The target is the ATP-dependent Clp protease adapter protein ClpS from Rhodovibrio.

Target sequence: MNEDIVTPKTDASSKTARPRMYKVLLHNDDYTPREFVVAVLYSVFGMHESKAYSVMMTAHQQGTALVAVYAKDIAETKAQEACDMARQEGHPLMLSTEPDT

Starting antibody Fv, with heavy and light chains each numbered sequentially: VH: EVQLVQSGAEVKKPGESLKISCKGSGYDFTDYAIGWVRQMPGKGLEWMGIIFTFVGYARYSPSFQGQVTISADKSISTAYLQWSSLKASDTAMYYCARINVDLGGNVLDIWGQGTMVTVSS VL: DIQMTQSPSTLSASVGDRVTITCRASQSISTYLAWYQQRPGKAPKLLIYKASSLASGVPSRFSGSGSGTEFTLTISSLQPDDFATYYCQHSKLGKTGMTFGQGTKVEIK

Predicted complex (target, then binder):
């Protein structure tokens, strides 16, 4: 949705109209092939390959990496799509969502 | 100018091997995956598979798993489609196309000119 | 596992006609839908991405709409260069990969 603040206004939007945003986090594991992680980030999250490789390496080095920030429904859907893609290949890859502040 | 240029037409006999190429130019080759698409004479477009050019990882449509090999040499910005033993039913036009995830999903924004492969005894 | 079905398979039309082509997905693909044009003897060319966004250089007489499972490509006033075959494609990459519709051939009446 939009970023907007309503000062004098008409109805239900007396609060911020901005949707609550959610982080999608990539978690490291020792079993999912690195190339597959890059494929998931590219295909599900629209990351160009070099960025996807960088995010994968961050998760490897630090345990987790930020993948993206979306509105809640989109974040959950994309995290689930990524996990489903991994399960179809027999990989334990884990992506989670949490509020972005 | 962003281009994919494919190798020339091939006339082969059943049982022969073949490797056709797709060279990218005008963009960072390793930032984009390359897809391969078959079109049998008079038929529609069929997805074959994808090569993630930075990591060299290929994924295949179930219909083509084990039937072809997709690979890339990023040092020369080139993707490949390869058969170890051609069949007459492999006669088709083969396209490579760049996948541009900036366009929302796996969209094929730039196509090669195609490579006609004819397999006959 | 997502099947894409186009209709009609063939369409006869005259220059100036409004043409509508329909594409149906076997399950929801949100707006992950692209349209391609293939002129006889030529490689396919991207026309529409994200269901409704025009690719660079595509004339404004082309438009796309839809989300979920039902999508349309419309040519508001058919031109001689538009006699071609049109393919829809879901742009989600899954276990089965991307899938094209079977194509719609637009022929001169």
């Amino acid at each position: 949705m939009n970023e907007d603040i309503v000062t004098p206004k008409t109805d239900a939007s007396s609060k911020t109209a901005r949707p609550r945003m959610y982080k999608v986090l990539l978690h490291n594991d020792d079993y999912t092939p690195r190339e597959f992680v890059v494929a998931v980030l590219y295909s599900v999250f629209g990351m160009h390959e070099s960025k996807a490789y960088s995010v994968m390496m961050t998760a490897h080095q630090q345990g987790t990496a930020l993948v993206a920030v979306y509105a809640k429904d989109i974040a959950e859907t994309k995290a689930q799509e990524a996990c489903d893609m991994a399960r179809q290949e027999g990989h334990p890859l884990m992506l989670s969502t949490e509020p972005d502040t | 100018e962003v281009q994919l240029v494919q190798s020339g037409a091939e006339v082969k006999k059943p049982g022969e091997s073949l490797k056709i190429s797709c060279k990218g130019s005008g963009y960072d080759f390793t930032d984009y995956a390359i897809g391969w698409v078959r079109q049998m004479p008079g038929k529609g477009l069929e997805w074959m598979g994808i090569i993630f050019t930075f990591v060299g990882y290929a994924r295949y449509s179930p219909s083509f798993q084990g039937q072809v090999t997709i690979s890339a040499d990023k040092s020369i910005s080139t993707a490949y489609l390869q058969w170890s033993s051609l069949k007459a039913s492999d006669t088709a036009m083969y396209y490579c196309a760049r996948i541009n995830v900036d366009l929302g999903g796996n969209v094929l924004d730039i196509w090669g000119q195609g490579t006609m492969v004819t397999v006959s005894s | 596992d997502i099947q894409m079905t186009q209709s009609p398979s063939t369409l006869s039309a005259s220059v100036g006609d409004r043409v509508t082509i329909t594409c149906r997905a076997s399950q929801s693909i949100s707006t992950y839908l692209a349209w391609y044009q293939q002129r006889p003897g030529k490689a396919p060319k991207l026309l529409i991405y994200k269901a409704s966004s025009l690719a660079s250089g595509v004339p404004s007489r082309f438009s796309g709409s839809g989300s979920g499972t039902e999508f349309t490509l419309t040519i508001s006033s058919l031109q001689p260069d538009d006699f071609a075959t049109y393919y829809c494609q879901h742009s989600k990459l899954g276990k089965t990969g991307m899938t094209f519709g079977q194509g719609t051939k637009v022929e001169i009446k």

Every structure and binding outcome here comes from computation rather than experiment.

The first variant is heavy F52K + light Y32F. Heavy Phe52 lies against target Ala39, Tyr42 and Glu49, and light Tyr32 hydrogen-bonds to target Lys78. Carrying these mutations, the binder is predicted to attach far less firmly. No reliable bound structure emerges. Burying a charge and removing a bonding hydroxyl are both plausible costs.

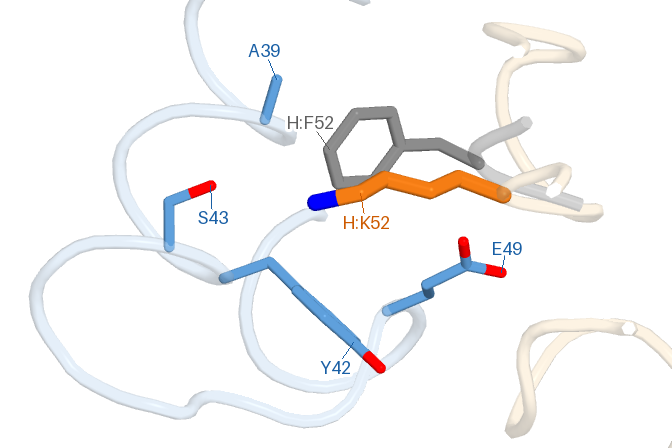
Heavy F52K, with the old side chain gray, the new one orange, and target Ala39, Tyr42, Ser43 and Glu49 blue. Only one of the repeated predictions is pictured each time, with dashes for its possible hydrogen bonds; the text counts only contacts that most of the models share.

Next comes heavy F54A + N106T. Heavy Phe54 rests on target Glu49, Ser50 and Tyr53, while heavy Asn106 grazes target Tyr42 and Ser43. With this pair, the modelled binder may well bind much less avidly. Its placement is uncertain, but alanine probably cannot cover the surface the ring did.

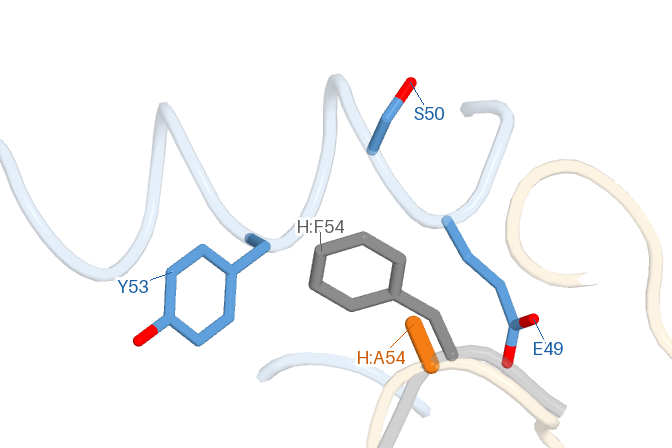
Heavy F54A beside target Glu49, Ser50 and Tyr53.

Light G94A + T96K alters two CDR-L3 residues that make no lasting target contact. With both, the predicted complex seems more tightly bound, and this variant becomes the running best. Light Ala94 now meets target Met85, while light Lys96 finds no steady partner. The added nonpolar contact may help, though neither mutation is tested alone.

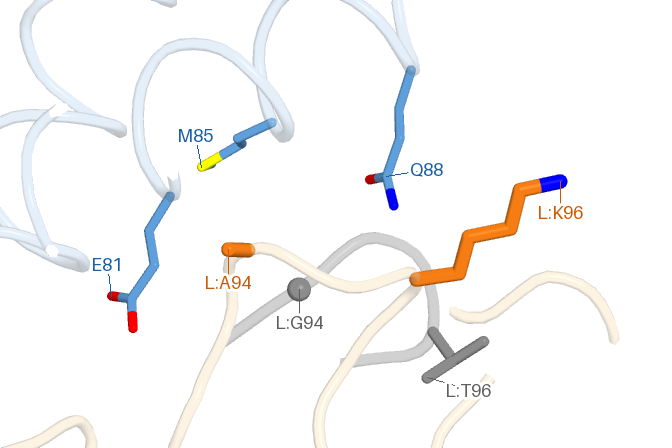
Light G94A + T96K with target Glu81, Met85 and Gln88.

Heavy Y57L + light K92L + light L93P follows. Heavy Tyr57 covers target Glu35, Phe36 and Ala39, light Lys92 forms a salt bridge with target Glu81, and light Leu93 brushes target Ser43. Taken together, the mutations appear to disfavor predicted binding. Light Pro93 fits against target Ser43 and Val44, but the salt bridge goes, heavy Leu57 misses target Ala39, and some contacts with target Glu49 and Ser50 lapse. These losses probably outweigh the new packing.

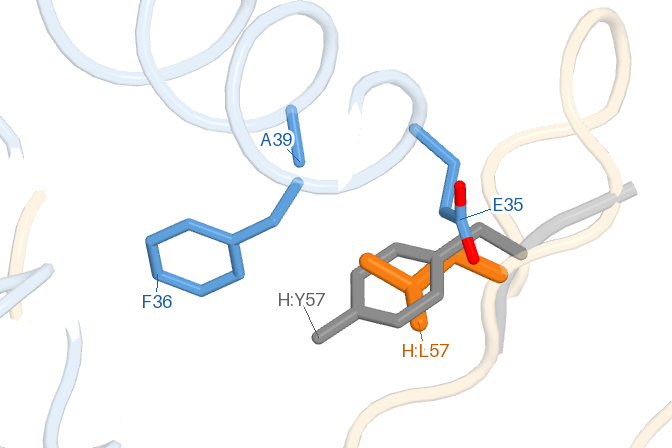
Heavy Y57L with target Glu35, Phe36 and Ala39.

In heavy G56S + heavy V107A + light L93P, neither heavy residue starts with a steady target contact, and light Leu93 only skims target Ser43. Within the binder, these changes greatly increase computed affinity, giving a new running best. Light Pro93 settles on target Ser43 and Val44, and light Ala94 reaches target Asp84, although light Lys92 loses its salt bridge. Proline may hold the loop in a useful shape, but the heavy mutations, still out of contact, could contribute indirectly.

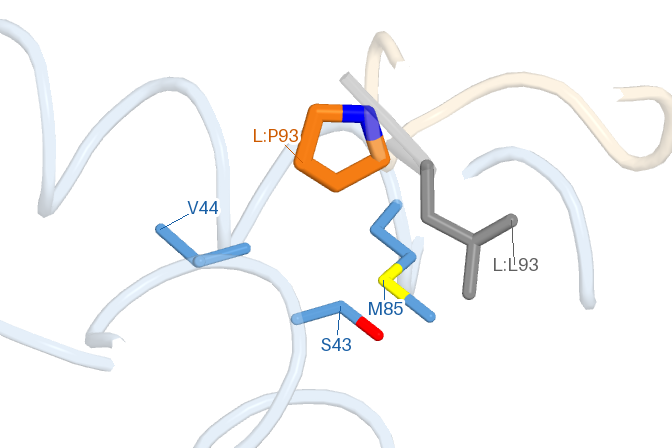
Light L93P with target Ser43, Val44 and Met85.

Heavy D31R + Y32I + F54L replaces residues that together touch target His48, Glu49, Ser50 and Tyr53. When binding is modelled, the result is a large loss relative to the running best. No dependable arrangement is found. Giving up side-chain hydrogen bonds to target His48 and Ser50, along with aromatic packing, may be responsible.

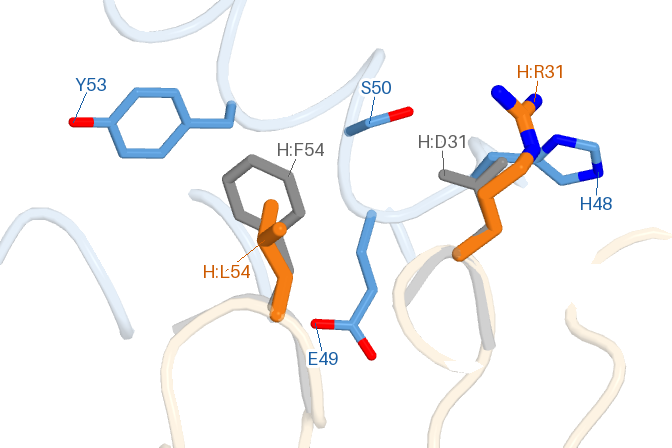
Heavy D31R + F54L, overlaid on the earlier pose, with target His48, Glu49, Ser50 and Tyr53.

Heavy F52Y + T53P + Y57I reworks CDR-H2. The two original rings flank target Ala39, and heavy Thr53 hydrogen-bonds to target Glu49 through backbone and side chain. Carrying this set, the binder is expected to attach far less firmly. Its contacts cannot be assigned, but proline lacks both of threonine's hydrogen-bond donors, and the new tyrosine's hydroxyl may crowd the site.

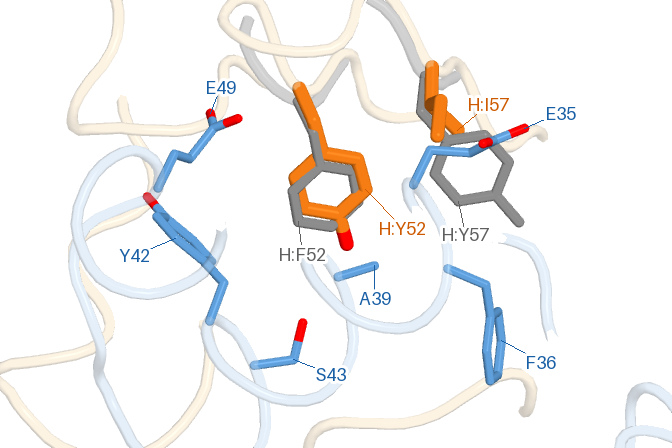
Heavy F52Y + Y57I, overlaid on the earlier pose, with target Glu35, Phe36, Ala39 and Tyr42.

Heavy F52Y + Y57H + N106K changes the same rings and heavy Asn106, which now hydrogen-bonds to the backbone of target Ser43. With these mutations, the binder is predicted to bind much less avidly. The model settles on no clear complex. More polar rings may suit this largely nonpolar patch poorly, and lysine may be too long to keep asparagine's bond.

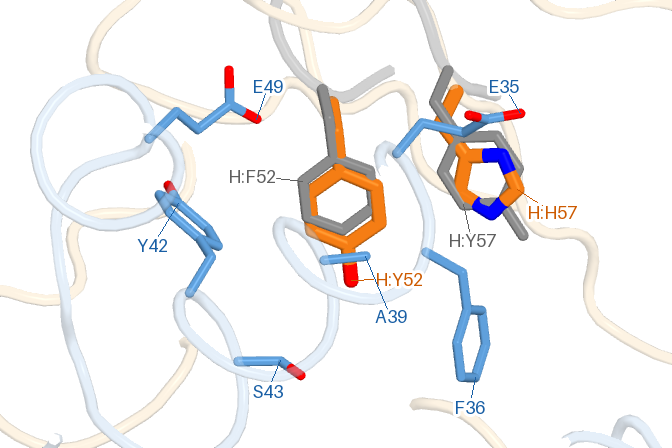
Heavy F52Y + Y57H with target Glu35, Phe36, Ala39 and Tyr42.

In heavy T53W + heavy Y57R + light P93N, the outgoing threonine bonds to target Glu49, the tyrosine covers target Glu35, Phe36 and Ala39, and the proline touches target Ser43 and Val44. The computed complex seems far more loosely bound. Heavy Trp53 keeps the backbone hydrogen bond but not the side-chain one, heavy Arg57 pairs with target Glu35 but leaves the other two neighbors, and light Asn93 shifts to target Met85. A new salt bridge apparently cannot repay these losses.

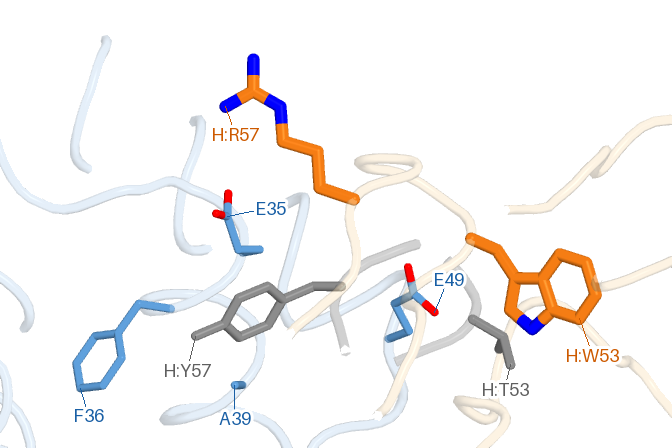
Heavy T53W + Y57R with target Glu35, Phe36, Ala39 and Glu49.

Heavy F52M + V55I exchanges the ring on target Ala39, Tyr42 and Glu49, and the valine on target Glu35, Val38 and Tyr53. Taken as a pair, the mutations appear to strongly disfavor modelled binding. Both positions keep their partners and heavy Met52 adds target Val38, while light Ala94 leaves target Asp84. These contacts do not explain so large a drop; side-chain shape may matter.

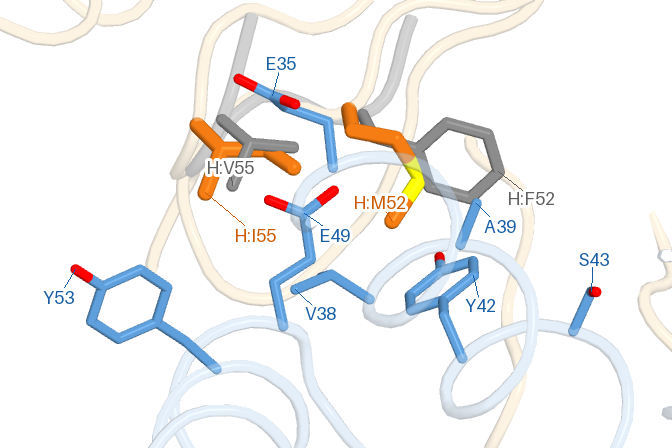
Heavy F52M + V55I with target Glu35, Val38, Ala39, Tyr42 and Tyr53.

Heavy F52D + light Y32H + light A94L involves that ring again, along with light Tyr32, bonded to target Lys78 and Glu81, and light Ala94, against target Asp84. These changes sharply decrease the binder's predicted affinity. No trustworthy geometry results, but a carboxylate in a nonpolar site near target Glu49 is a likely liability.

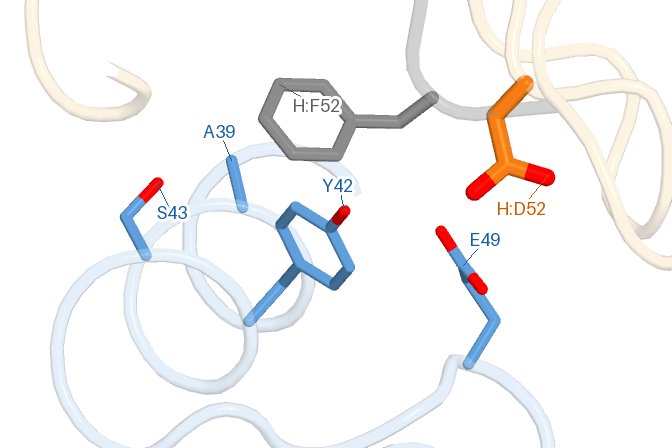
Heavy F52D with target Ala39, Tyr42, Ser43 and Glu49.

Heavy Y32H + D102R replaces two residues that hydrogen-bond to target His48. Computed binding shows a large loss relative to the running best. Heavy His32 hardly reaches the target, heavy Arg102 touches target His48 without bonding, and heavy Asn106 loses its bond to target Ser43. Light Ala94 trades target Asp84 for Gln88. The missing bonds to the target histidine are a probable cause.

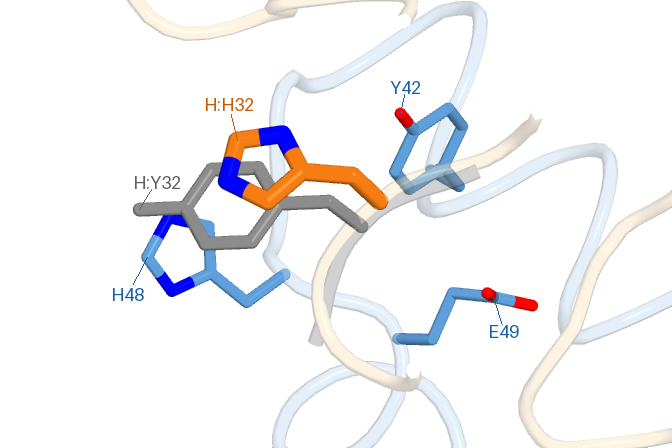
Heavy Y32H with target Tyr42, His48 and Glu49.

In heavy Y32F + V101Y + L103N, the original tyrosine bonds to target His48, the valine sits against target Tyr42, Gly46 and His48, and the leucine has no stable partner. Carrying all three, the binder is predicted to attach much less firmly. Heavy Phe32 keeps its packing but cannot bond, heavy Tyr101 misses target His48, and heavy Asp102 loses its bond there too. This again suggests that the target histidine needs polar partners.

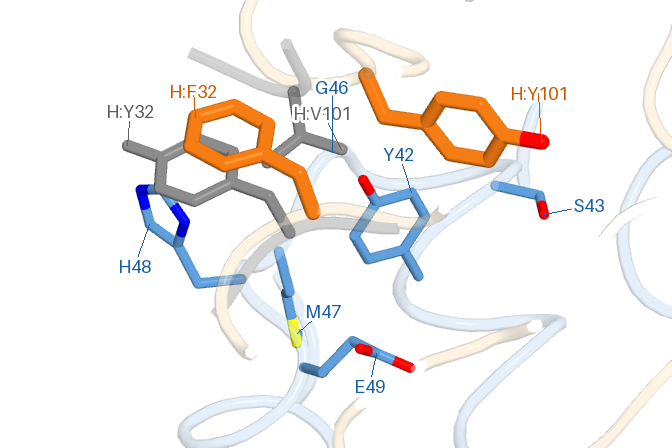
Heavy Y32F + V101Y with target Tyr42, Gly46 and His48.

Heavy Y32D + light A94G changes the same tyrosine and the alanine on target Asp84. With this pair, the modelled binder may well bind about as before, and the running best stands. Heavy Asp32 hydrogen-bonds to target Tyr42 and His48, while light Gly94 only brushes target Met85 and Gln88. Hydrogen bonding may matter more than a ring at heavy position 32, though the two mutations could offset each other.

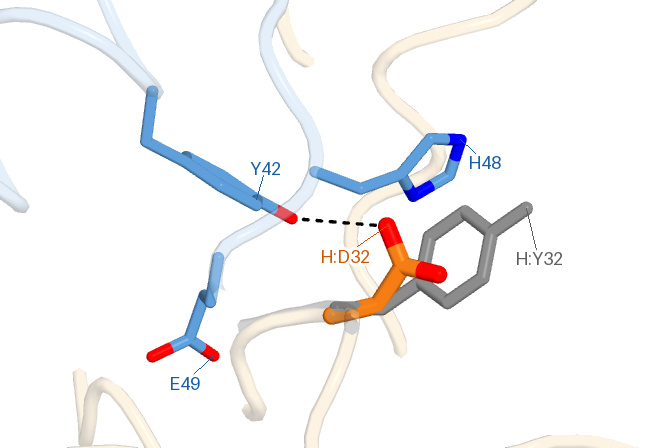
Heavy Y32D with target Tyr42, His48 and Glu49.

Next is heavy D31E + F52K + G104K. Heavy Asp31 touches target His48 and bonds to target Glu49 and Ser50, heavy Phe52 adjoins target Ala39 and Tyr42, and heavy Gly104 makes no steady contact. The predicted complex seems far more loosely bound. Its structure is unresolved, and lysine in place of the ring is again a suspect.

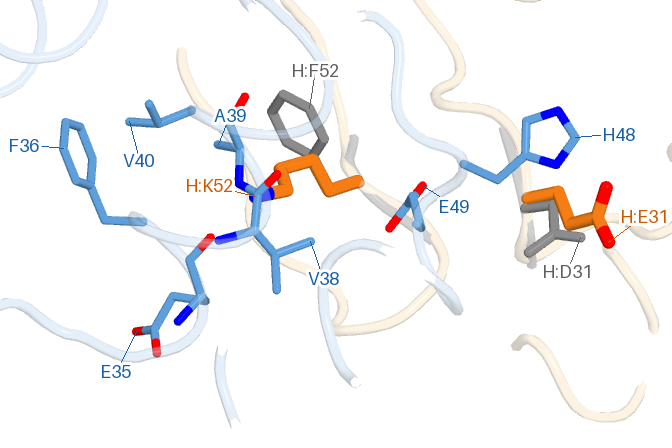
Heavy D31E + F52K, overlaid on the earlier pose, with target Glu35, Ala39, His48 and Glu49.

Heavy D31N + heavy I51K + light P93K alters that aspartate, an isoleucine without steady target contact, and the proline on target Ser43 and Val44. Together, the mutations appear to strongly disfavor computed binding. The binder cannot be placed reliably. The lysines might disturb the heavy domain's own packing and the shape of CDR-L3.

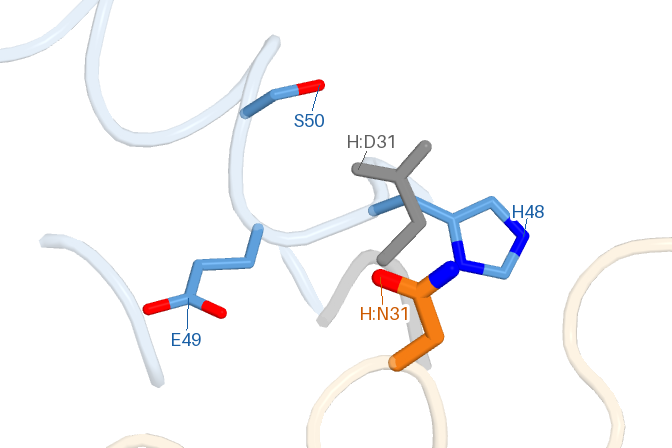
Heavy D31N with target His48, Glu49 and Ser50.

Heavy I51L + heavy D102L + light Y32W replaces the same isoleucine, the aspartate bonded to target His48, and the tyrosine bonded to target Lys78 and Glu81. These changes greatly decrease expected affinity. No convincing complex forms in the model. Leucine's side chain cannot hydrogen-bond, and tryptophan probably cannot reproduce the tyrosine's bonds.

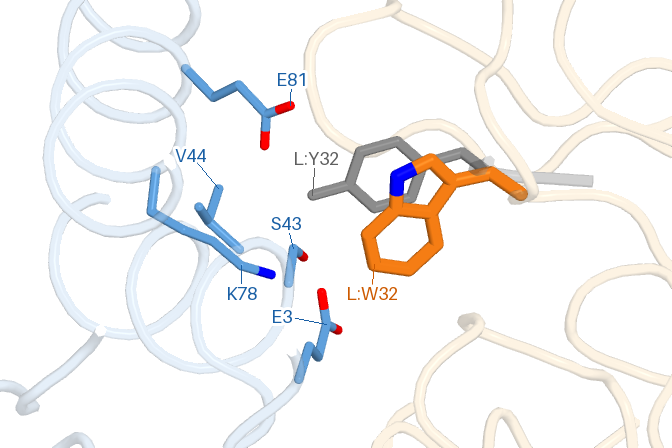
Light Y32W with target Glu3, Ser43, Val44, Lys78 and Glu81.

In heavy T30D + light T31D + light S53N, heavy Thr30 grazes target Glu49 and Ser50, and neither light residue has a lasting contact. Predicted binding shows a gain over the running best, and the mutations are kept. Heavy Asp30 just reaches target Glu49 and the new light residues remain out of contact, but light Lys92 regains its salt bridge to target Glu81. The benefit is presumably indirect.

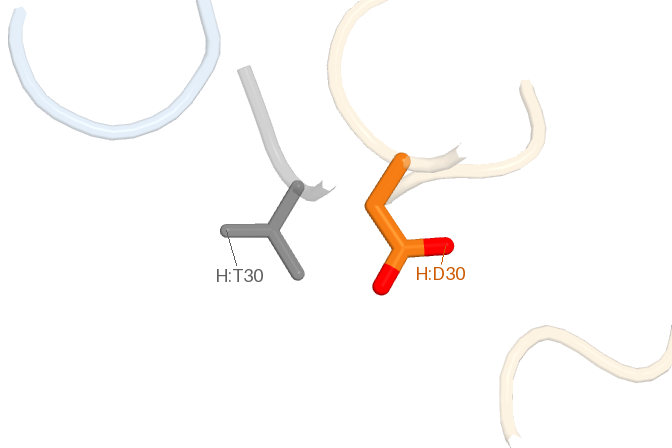
Close-up of heavy T30D.

This variant is the best overall and is predicted to bind far better than the start. It carries heavy T30D + G56S + V107A and light T31D + S53N + L93P + G94A + T96K.

Final sequence: VH: EVQLVQSGAEVKKPGESLKISCKGSGYDFDDYAIGWVRQMPGKGLEWMGIIFTFVSYARYSPSFQGQVTISADKSISTAYLQWSSLKASDTAMYYCARINVDLGGNALDIWGQGTMVTVSS VL: DIQMTQSPSTLSASVGDRVTITCRASQSISDYLAWYQQRPGKAPKLLIYKASNLASGVPSRFSGSGSGTEFTLTISSLQPDDFATYYCQHSKPAKKGMTFGQGTKVEIK

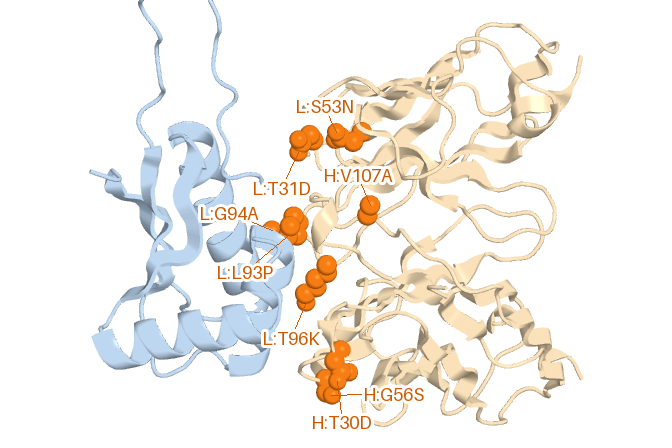
The final complex, with the target pale blue, the binder pale orange and side chains that differ from the start as orange spheres.

Because every variant combines mutations, preferences at single positions remain inferences. The predictions favor an aromatic, largely nonpolar CDR-H2, with heavy Phe52, Phe54, Val55 and Tyr57 covering the target helix from Glu35 to Tyr42. Around target His48, they favor hydrogen-bond partners: aspartate at heavy positions 31 and 102, and tyrosine or possibly aspartate at heavy 32. Nearby, compact heavy Val101 meets target Tyr42 and Gly46, and heavy Asn106 bonds to the backbone of target Ser43.

In CDR-L3, the favored design places light Pro93 against target Ser43 and Val44, and small light Ala94 against target Glu81, Asp84 and Met85. Basic side chains complete the interface, with heavy Arg59, light Lys50 and light Lys92 pairing with target Glu89, Glu3 and Glu81, respectively. The predictions argue against replacing the CDR-H2 rings, whether with charged residues or seemingly conservative ones, and against stripping target His48 of its hydrogen bonds.